Substitutions in a minibinder against an actinomycete aspartic protease

The target was a retropepsin-like aspartic protease from Actinomycetes.

Target sequence: MTINYICSKHQFSAPPPSGSSGLTNRPWVEVTATVGSKSRRVYCLLDTGADDTMLDLGTATALGIIPAHLPRRVTVRFGGGSGAGSTFGLLPLTQLEFAGTVVHVDVLFGNVALPLLGRSAFLASSGLDIGFDQVQWKHT

Starting minibinder: MTPKEQLLSQSEEIIERFRRGETDVHAFSMNVNELQGDFKMDTETFEEALDLLYDPRQDLAMVLAEGGSPEAQQRAAEAVLRGLERMRAKLKAA

Modelled complex:
């Protein structure tokens, strides 16, 4: 399955940046995260530089997760690590549905500017091909 | 102070600091995200009230990530402000 970098199903509440036709150029992936009986649809930026998927605190709360109460926590530093890192709660075997597949992977919940879909999630989906304007998943 | 009173107080501070220009739109977005995560969902009222912030805050984050015009950023920030006011109204009615 191919996902174009244009997110055709999501319209910003404001005009898109740089005068585009109302579509974004970034690899936004619609991800449904599920924890227990709670599910939330979140637009994640596909981030080949991120090892783990990271979800924001608003999504954590919507899924009934309190990251500070999770037994496993990780310190994450962005942009070269000169400042204090941020502590994220790790939830193992979090169900993520995206690109026509379902995976169960570690997810970090914390104060991140954007939700990020990380390598562990899309390596679990197998067959990732990244072009200049699109991402293609080859599912078996 | 009860969790409800804390949520009302913290949301008021976030709104006022942003309106006075003490925080920029990036800091405002992150402060709202922290607010969303500071309260345990131990009652249905908090869950429903906080949910009013979810879509507008996500939209603001996406506009900021795309380098949206100052006008687009302001419109998205105003949507978050409206979400905060609706959340506060719902909490006060409960």
């Amino acid at each position: 399955m191919t996902i174009n970098y244009i997110c055709s199903k999501h319209q910003f509440s404001a005009p898109p940046p740089s005068g585009s036709s109302g579509l974004t150029n970034r690899p936004w992936v619609e991800v449904t995260a599920t924890v227990g009986s709670k599910s939330r649809r979140v637009y994640c930026l596909l981030d080949t530089g991120a090892d783990d998927t990271m979800l924001d605190l608003g999504t954590a709360t919507a899924l009934g997760i309190i990251p500070a109460h999770l037994p496993r926590r990780v310190t994450v530093r962005f942009g070269g690590g000169s400042g204090a890192g941020s502590t994220f709660g790790l939830l193992p075997l979090t169900q993520l549905e995206f690109a026509g597949t379902v995976v169960h992977v570690d997810v970090l919940f914390g104060n991140v500017a954007l939700p990020l879909l990380g390598r562990s999630a899309f390596l679990a989906s197998s067959g990732l091909d990244i072009g200049f304007d699109q991402v293609q998943w080859k599912h078996t | 102070m009860t969790p409800k009173e804390q949520l009302l107080s913290q949301s008021e501070e976030i709104i006022e600091r942003f309106r006075r220009g003490e925080t920029d739109v990036h800091a405002f977005s992150m402060n709202v995200n922290e607010l969303q995560g500071d309260f345990k969902m131990d009652t249905e009222t908090f869950e429903e009230a906080l949910d009013l912030l979810y879509d507008p805050r996500q939209d603001l984050a996406m506009v900021l990530a795309e380098g949206g015009s100052p006008e687009a950023q302001q419109r998205a920030a105003e949507a978050v402000l409206r979400g905060l006011e609706r959340m506060r109204a719902k909490l006060k009615a409960a």

All structures and binding outcomes described here were predicted by computation, and none was measured.

Mutant 1. Q36Y/M41S was predicted to diminish binding greatly. The binder's helix 2 residue Gln36 had lain against target Gly58 and made a backbone hydrogen bond with Thr61, which the binder's loop residue Met41 also touched. The mutant could not be placed reliably, and neither the added bulk nor the shortened side chain could be singled out.

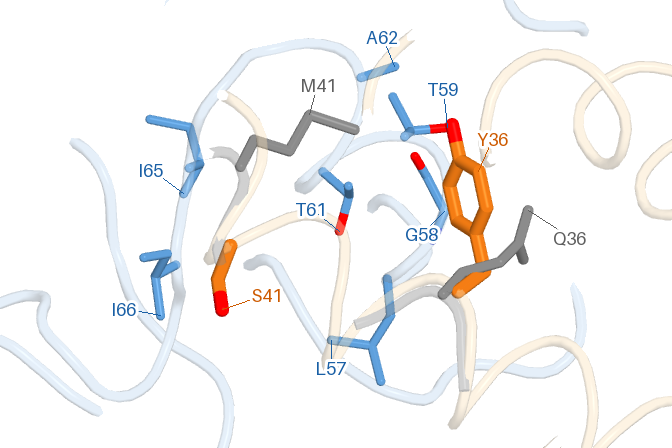
Q36Y/M41S overlaid on the earlier pose near target Gly58 and Thr61, with old side chains gray, new ones orange and target residues blue. These views use one predicted model apiece and draw its polar contacts as dashes; the description keeps to bonds found in a majority of the models.

Mutant 2. With A76K, predicted affinity was lower than for the starting design. Binder Ala76, in helix 4, had no persistent target contact, so lost contacts did not explain why the binding mode became uncertain.

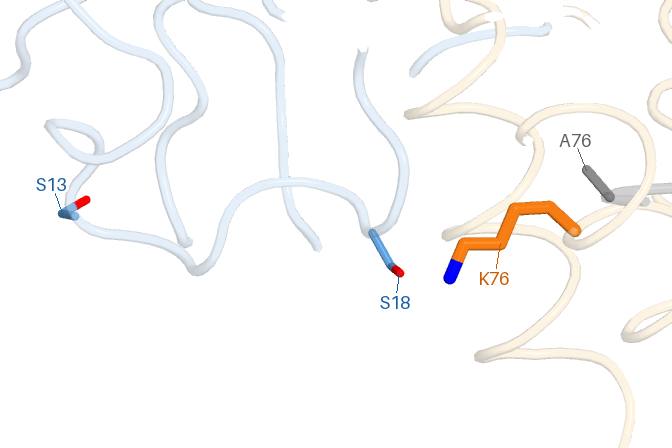
A76K with target Ser13 and Ser18.

Mutant 3. E66Q was far inferior by the computed score. In binder helix 3, Glu66 had rested against target Pro17, Thr24 and Arg26 and hydrogen-bonded to Trp28. Glutamine has a similar shape but gave no dependable pose, suggesting that a negative charge suited the surroundings of Arg26.

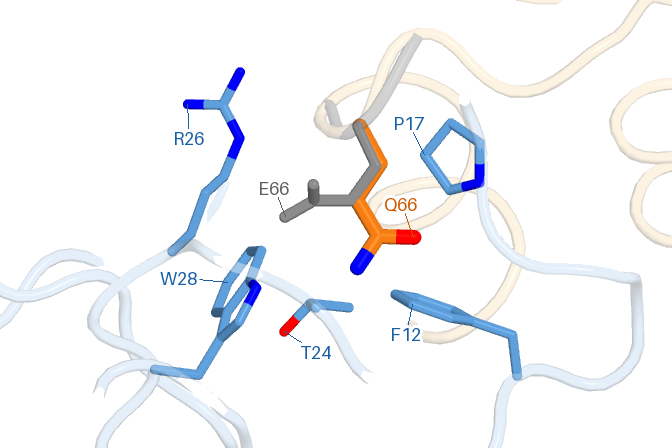
E66Q overlaid on the earlier pose near target Thr24, Arg26 and Trp28.

Mutant 4. K90L was predicted to boost binding greatly and became the best design so far. Neither side chain at this helix 4 position made lasting contact with the target, although binder Met41 newly touched target Ala62. Leucine may have stabilized the binder's fold, but the contacts alone did not account for the gain.

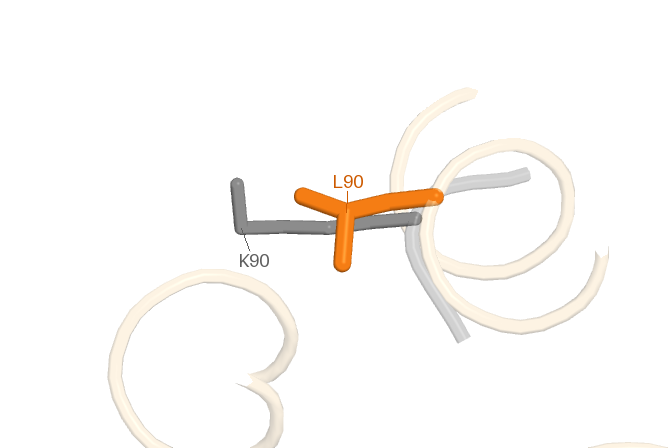
K90L, with no target residue near enough to be drawn.

Mutant 5. Predicted affinity was much lower when D51E was added to the K90L design. Asp51, in binder helix 3, had formed a salt bridge with target Arg40. Glutamate kept the charge yet left the complex poorly defined, so the reach of the side chain probably mattered.

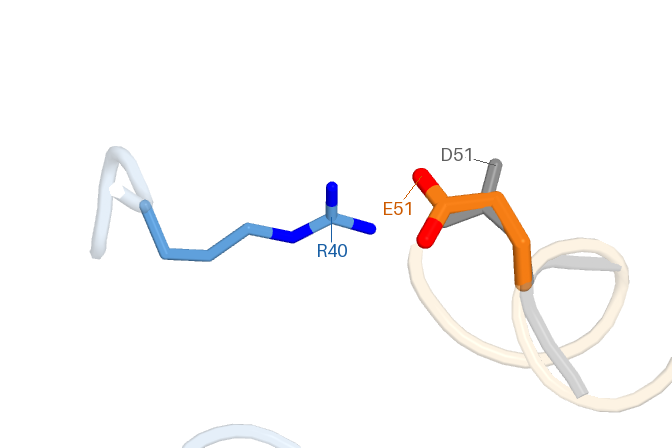
D51E overlaid on the earlier pose beside target Arg40.

Mutant 6. Q58R was predicted to diminish binding sharply. Binder Gln58, in helix 3, had hydrogen-bonded to target Asp56 and Thr59. Arginine could in principle pair with Asp56, but no reliable pose emerged, perhaps because the site favored a shorter, neutral side chain.

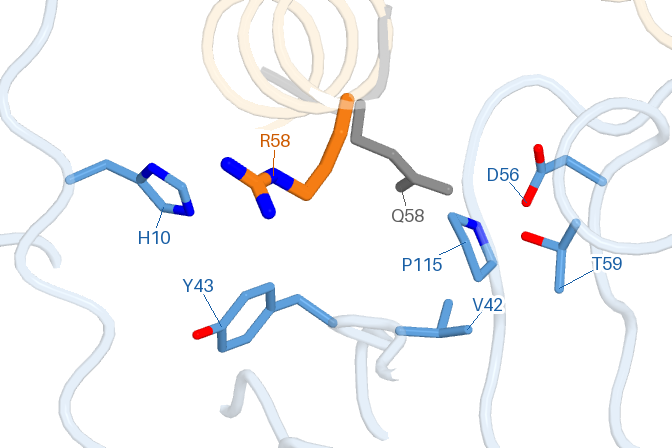
Q58R overlaid on the earlier pose near target Tyr43, Asp56 and Thr59.

Mutant 7. By the computed score, Q36R/D59S was far inferior to the best design so far. Binder Gln36 had met target Gly58 and Thr61, whereas binder Asp59, in helix 3, had no regular partner on the target. The placement became uncertain, as in mutant 1, but both mutants paired a larger residue 36 with a second substitution.

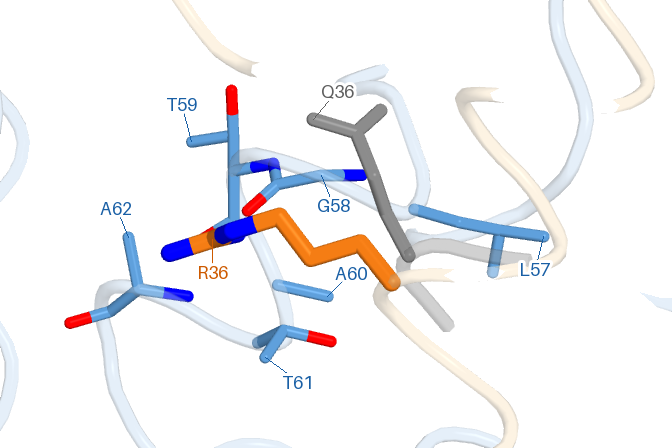
Q36R overlaid on the earlier pose near target Gly58 and Thr61.

Mutant 8. For G37N, predicted affinity was far lower. Gly37, in binder helix 2, had only grazed target Leu57 and Thr61. The mutant had no well-defined binding mode, possibly because there was little room for a side chain where the two helices met.

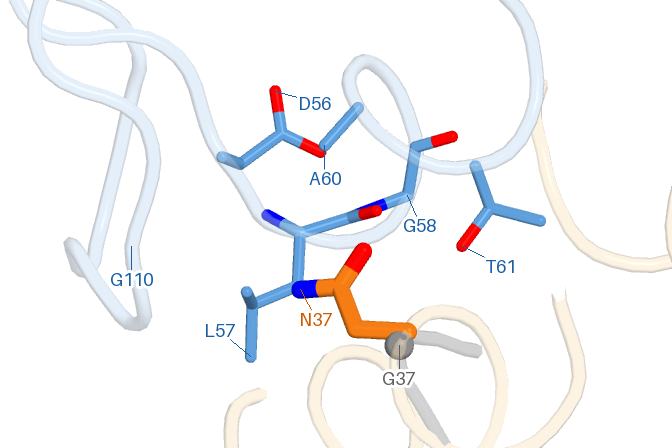
G37N overlaid on the earlier pose near target Leu57 and Thr61.

Mutant 9. N33R/M41L was predicted to diminish binding severely. Asn33, in binder helix 2, had touched target Leu57 and hydrogen-bonded to Asn111 and the backbones of Leu57, Gly58 and Val112. Binder Met41 had rested on target Thr61 and Ala62. No convincing pose remained. Arginine may have been too long for that network, although M41L could also have contributed.

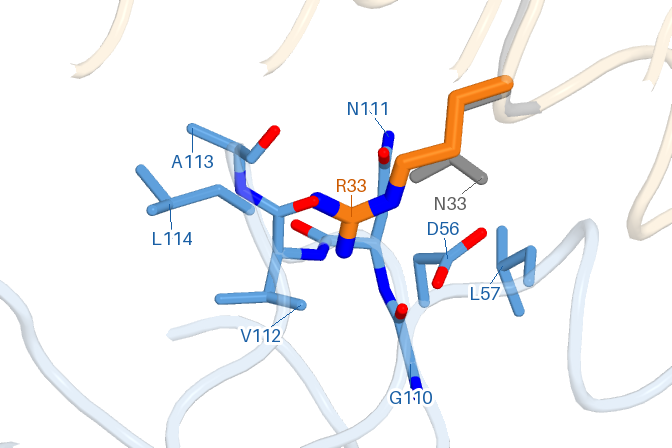
N33R overlaid on the earlier pose near target Leu57, Asn111 and Val112.

Mutant 10. K40L proved far inferior by the computed score. The binder's loop residue Lys40 had leaned on target Ile66. Leucine might have suited that hydrophobic neighbor, and the contacts did not explain why the mutant could not be docked with certainty.

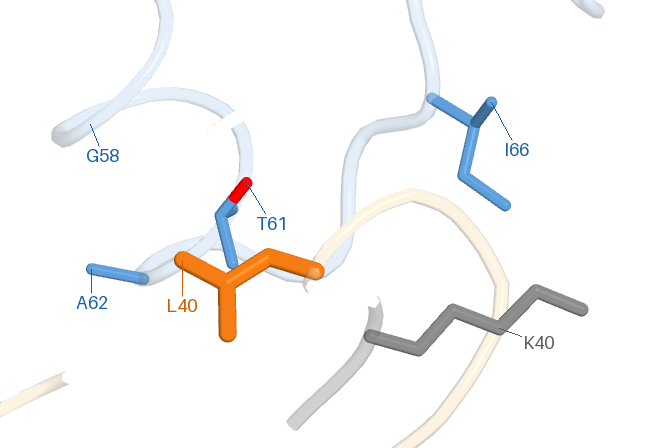
K40L overlaid on the earlier pose near target Thr61 and Ile66.

Mutant 11. R57F gave a much lower predicted affinity. Arg57, in binder helix 3, had made a salt bridge with target Asp56 and a hydrogen bond to the Ala113 backbone. A phenyl ring can supply neither, which probably explained the loss of a reliable pose.

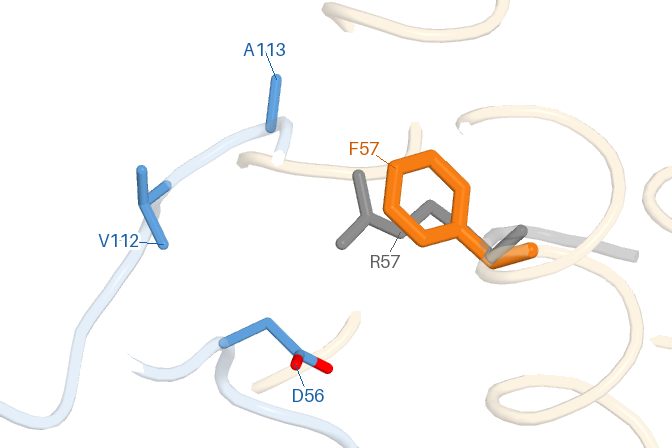
R57F with target Asp56, Val112 and Ala113.

Mutant 12. N33D/A79P was predicted to boost binding and became the best design so far. Binder Asp33 kept the hydrogen bonds to target Asn111 and the Leu57 and Gly58 backbones, lost the one to Val112, and lay against Asp56 despite their like charges. Backbone amides can be good partners for a carboxylate, which may have offset the repulsion. Binder position 79, in helix 4, had no stable target contact before or after.

Elsewhere, binder Met30 gained a backbone hydrogen bond with target Asn111, and binder Leu50 settled onto target Thr61 and Ala62. Binder Glu34, Lys40 and Glu47 lost their contacts with target Asn111, Ile66 and Lys38, respectively. The gain could not be assigned to either substitution alone.

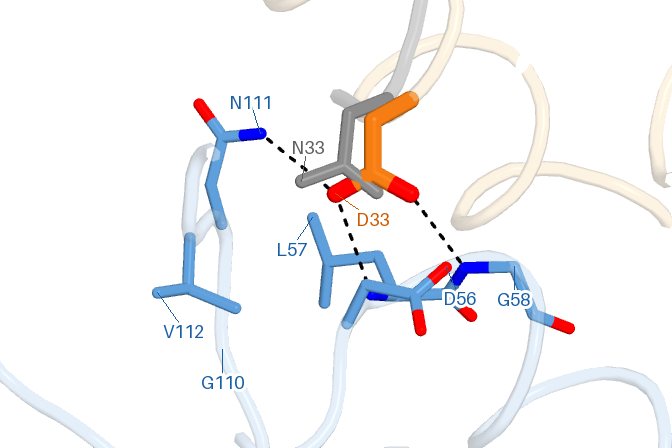
N33D with target Asp56, Leu57, Gly58 and Asn111.

Mutant 13. Y54D/E66R, made on the N33D/A79P/K90L design, was far inferior by the computed score. Tyr54, in binder helix 3, had covered target Arg40, Gly58 and Thr59 and hydrogen-bonded to Thr59, while binder Glu66 had contacted target Thr24 and Trp28. Removing the ring or placing a positive charge near target Arg26 could each have left the pose unresolved.

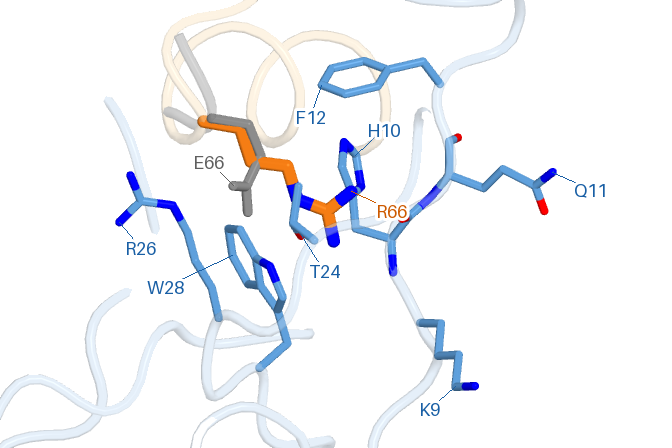
E66R overlaid on the earlier pose near target Thr24, Arg26 and Trp28.

Mutant 14. Predicted affinity was much lower for Y54F/Q58D. The pair removed the binder hydroxyl that had bonded to target Thr59 and put a negative charge where binder Gln58 had bonded to target Asp56. The binding mode became uncertain, and this mutant alone could not separate the two effects.

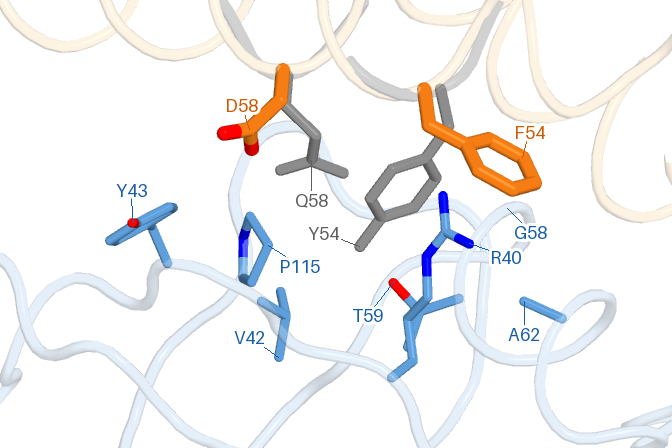
Y54F/Q58D overlaid on the earlier pose near target Arg40, Tyr43 and Thr59.

Mutant 15. D33S/L90K was predicted to diminish binding greatly. Binder Ser33 only brushed the target surface around Leu57, Gly58 and Asn111, without the hydrogen bonds of Asp33. Binder Tyr54 gained a hydrogen bond to the target Arg41 backbone, but those from binder Met30 to target Asn111 and binder Gln58 to target Asp56 disappeared. Serine was probably too short, although L90K, still away from the target, also undid the gain of mutant 4.

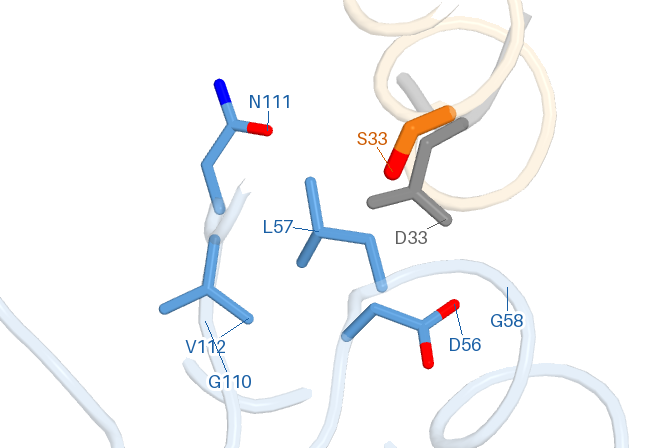
D33S with target Leu57, Gly58 and Asn111.

Mutant 16. D33N/E66Q was far inferior by the computed score. It neutralized two binder carboxylates, one bonded to target Leu57, Gly58 and Asn111 and the other to Trp28, and yielded no trustworthy pose. Asn33 had been accommodated earlier, whereas E66Q alone had been damaging, making E66Q the likelier cause.

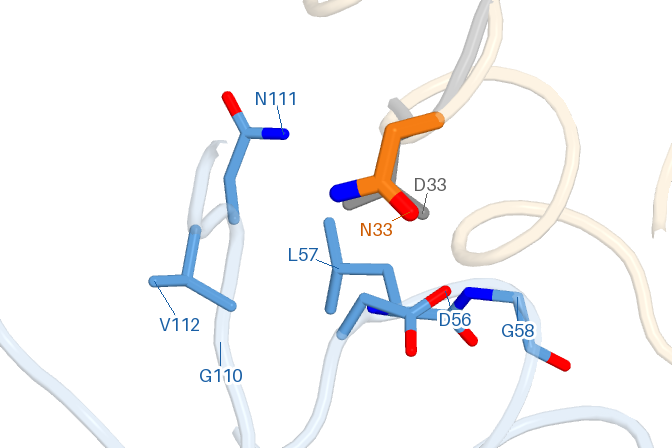
D33N overlaid on the earlier pose near target Asp56, Leu57 and Asn111.

Mutant 17. With Y54F alone, predicted affinity was higher than for the best design so far, and the substitution was kept. Binder Phe54 still covered target Arg40, Gly58 and Thr59 without the hydrogen bond to Thr59, suggesting that the ring mattered more than the hydroxyl. Binder Gln58 left target Asp56 to lie against Tyr43 and hydrogen-bond to its backbone. This result implicated Q58D in the loss seen with mutant 14.

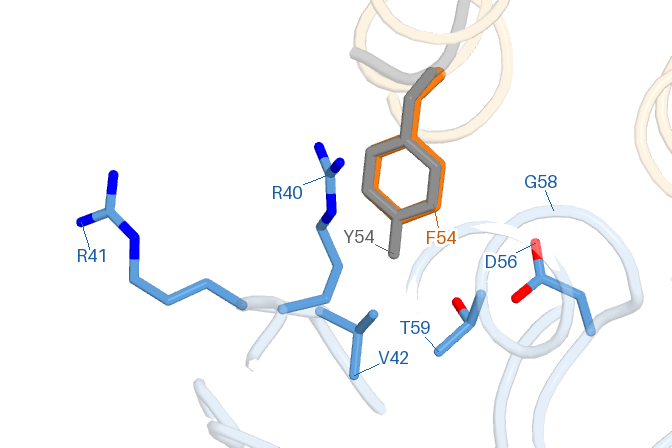
Y54F with target Arg40, Gly58 and Thr59.

The best design overall carried N33D/Y54F/A79P/K90L. Its predicted affinity was far higher than that of the starting design, and its interface was modelled with confidence.

Final minibinder: MTPKEQLLSQSEEIIERFRRGETDVHAFSMNVDELQGDFKMDTETFEEALDLLFDPRQDLAMVLAEGGSPEAQQRAAEPVLRGLERMRALLKAA

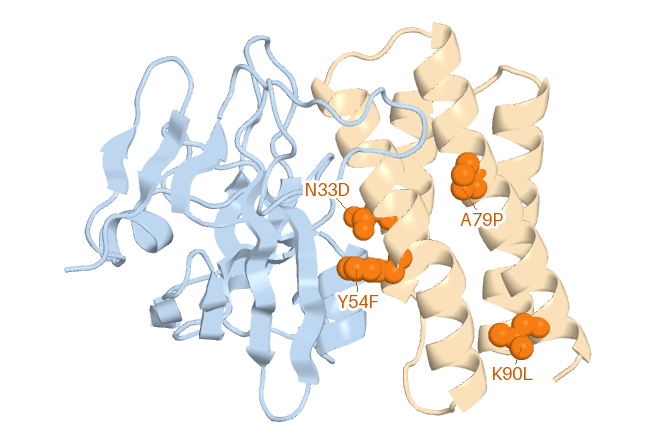
The final complex, with the target pale blue, the binder pale orange and side chains that differ from the start as orange spheres.

Against this target, the predictions favored an interface carried mainly by binder helices 2 and 3. In helix 2, they favored aspartate or asparagine at position 33, bonding to target Asn111 and the Leu57 and Gly58 backbones, together with Gln36 and Gly37 beside the target helix. In helix 3, they favored binder Asp51 opposite target Arg40, an aromatic residue 54 (preferably phenylalanine) over target Gly58 and Thr59, binder Arg57 opposite target Asp56, a neutral binder Gln58 against target Tyr43, and binder Glu66 bonding to target Thr24, Asn25 and Trp28.

Nonpolar binder residues completed the modelled interface: Met30 on target residues 111 to 113, Met41 and Leu50 on target Thr61, and Met62 and Ala65 on target Trp28. Away from the target, leucine was favored over lysine at binder position 90. The predictions argued against lengthening binder Asp51, removing the charge of Arg57 or Glu66, giving position 58 a charge or position 37 a side chain, and introducing K40L or A76K. Larger residues at positions 33 and 36 also fared poorly, but were tested only alongside other substitutions.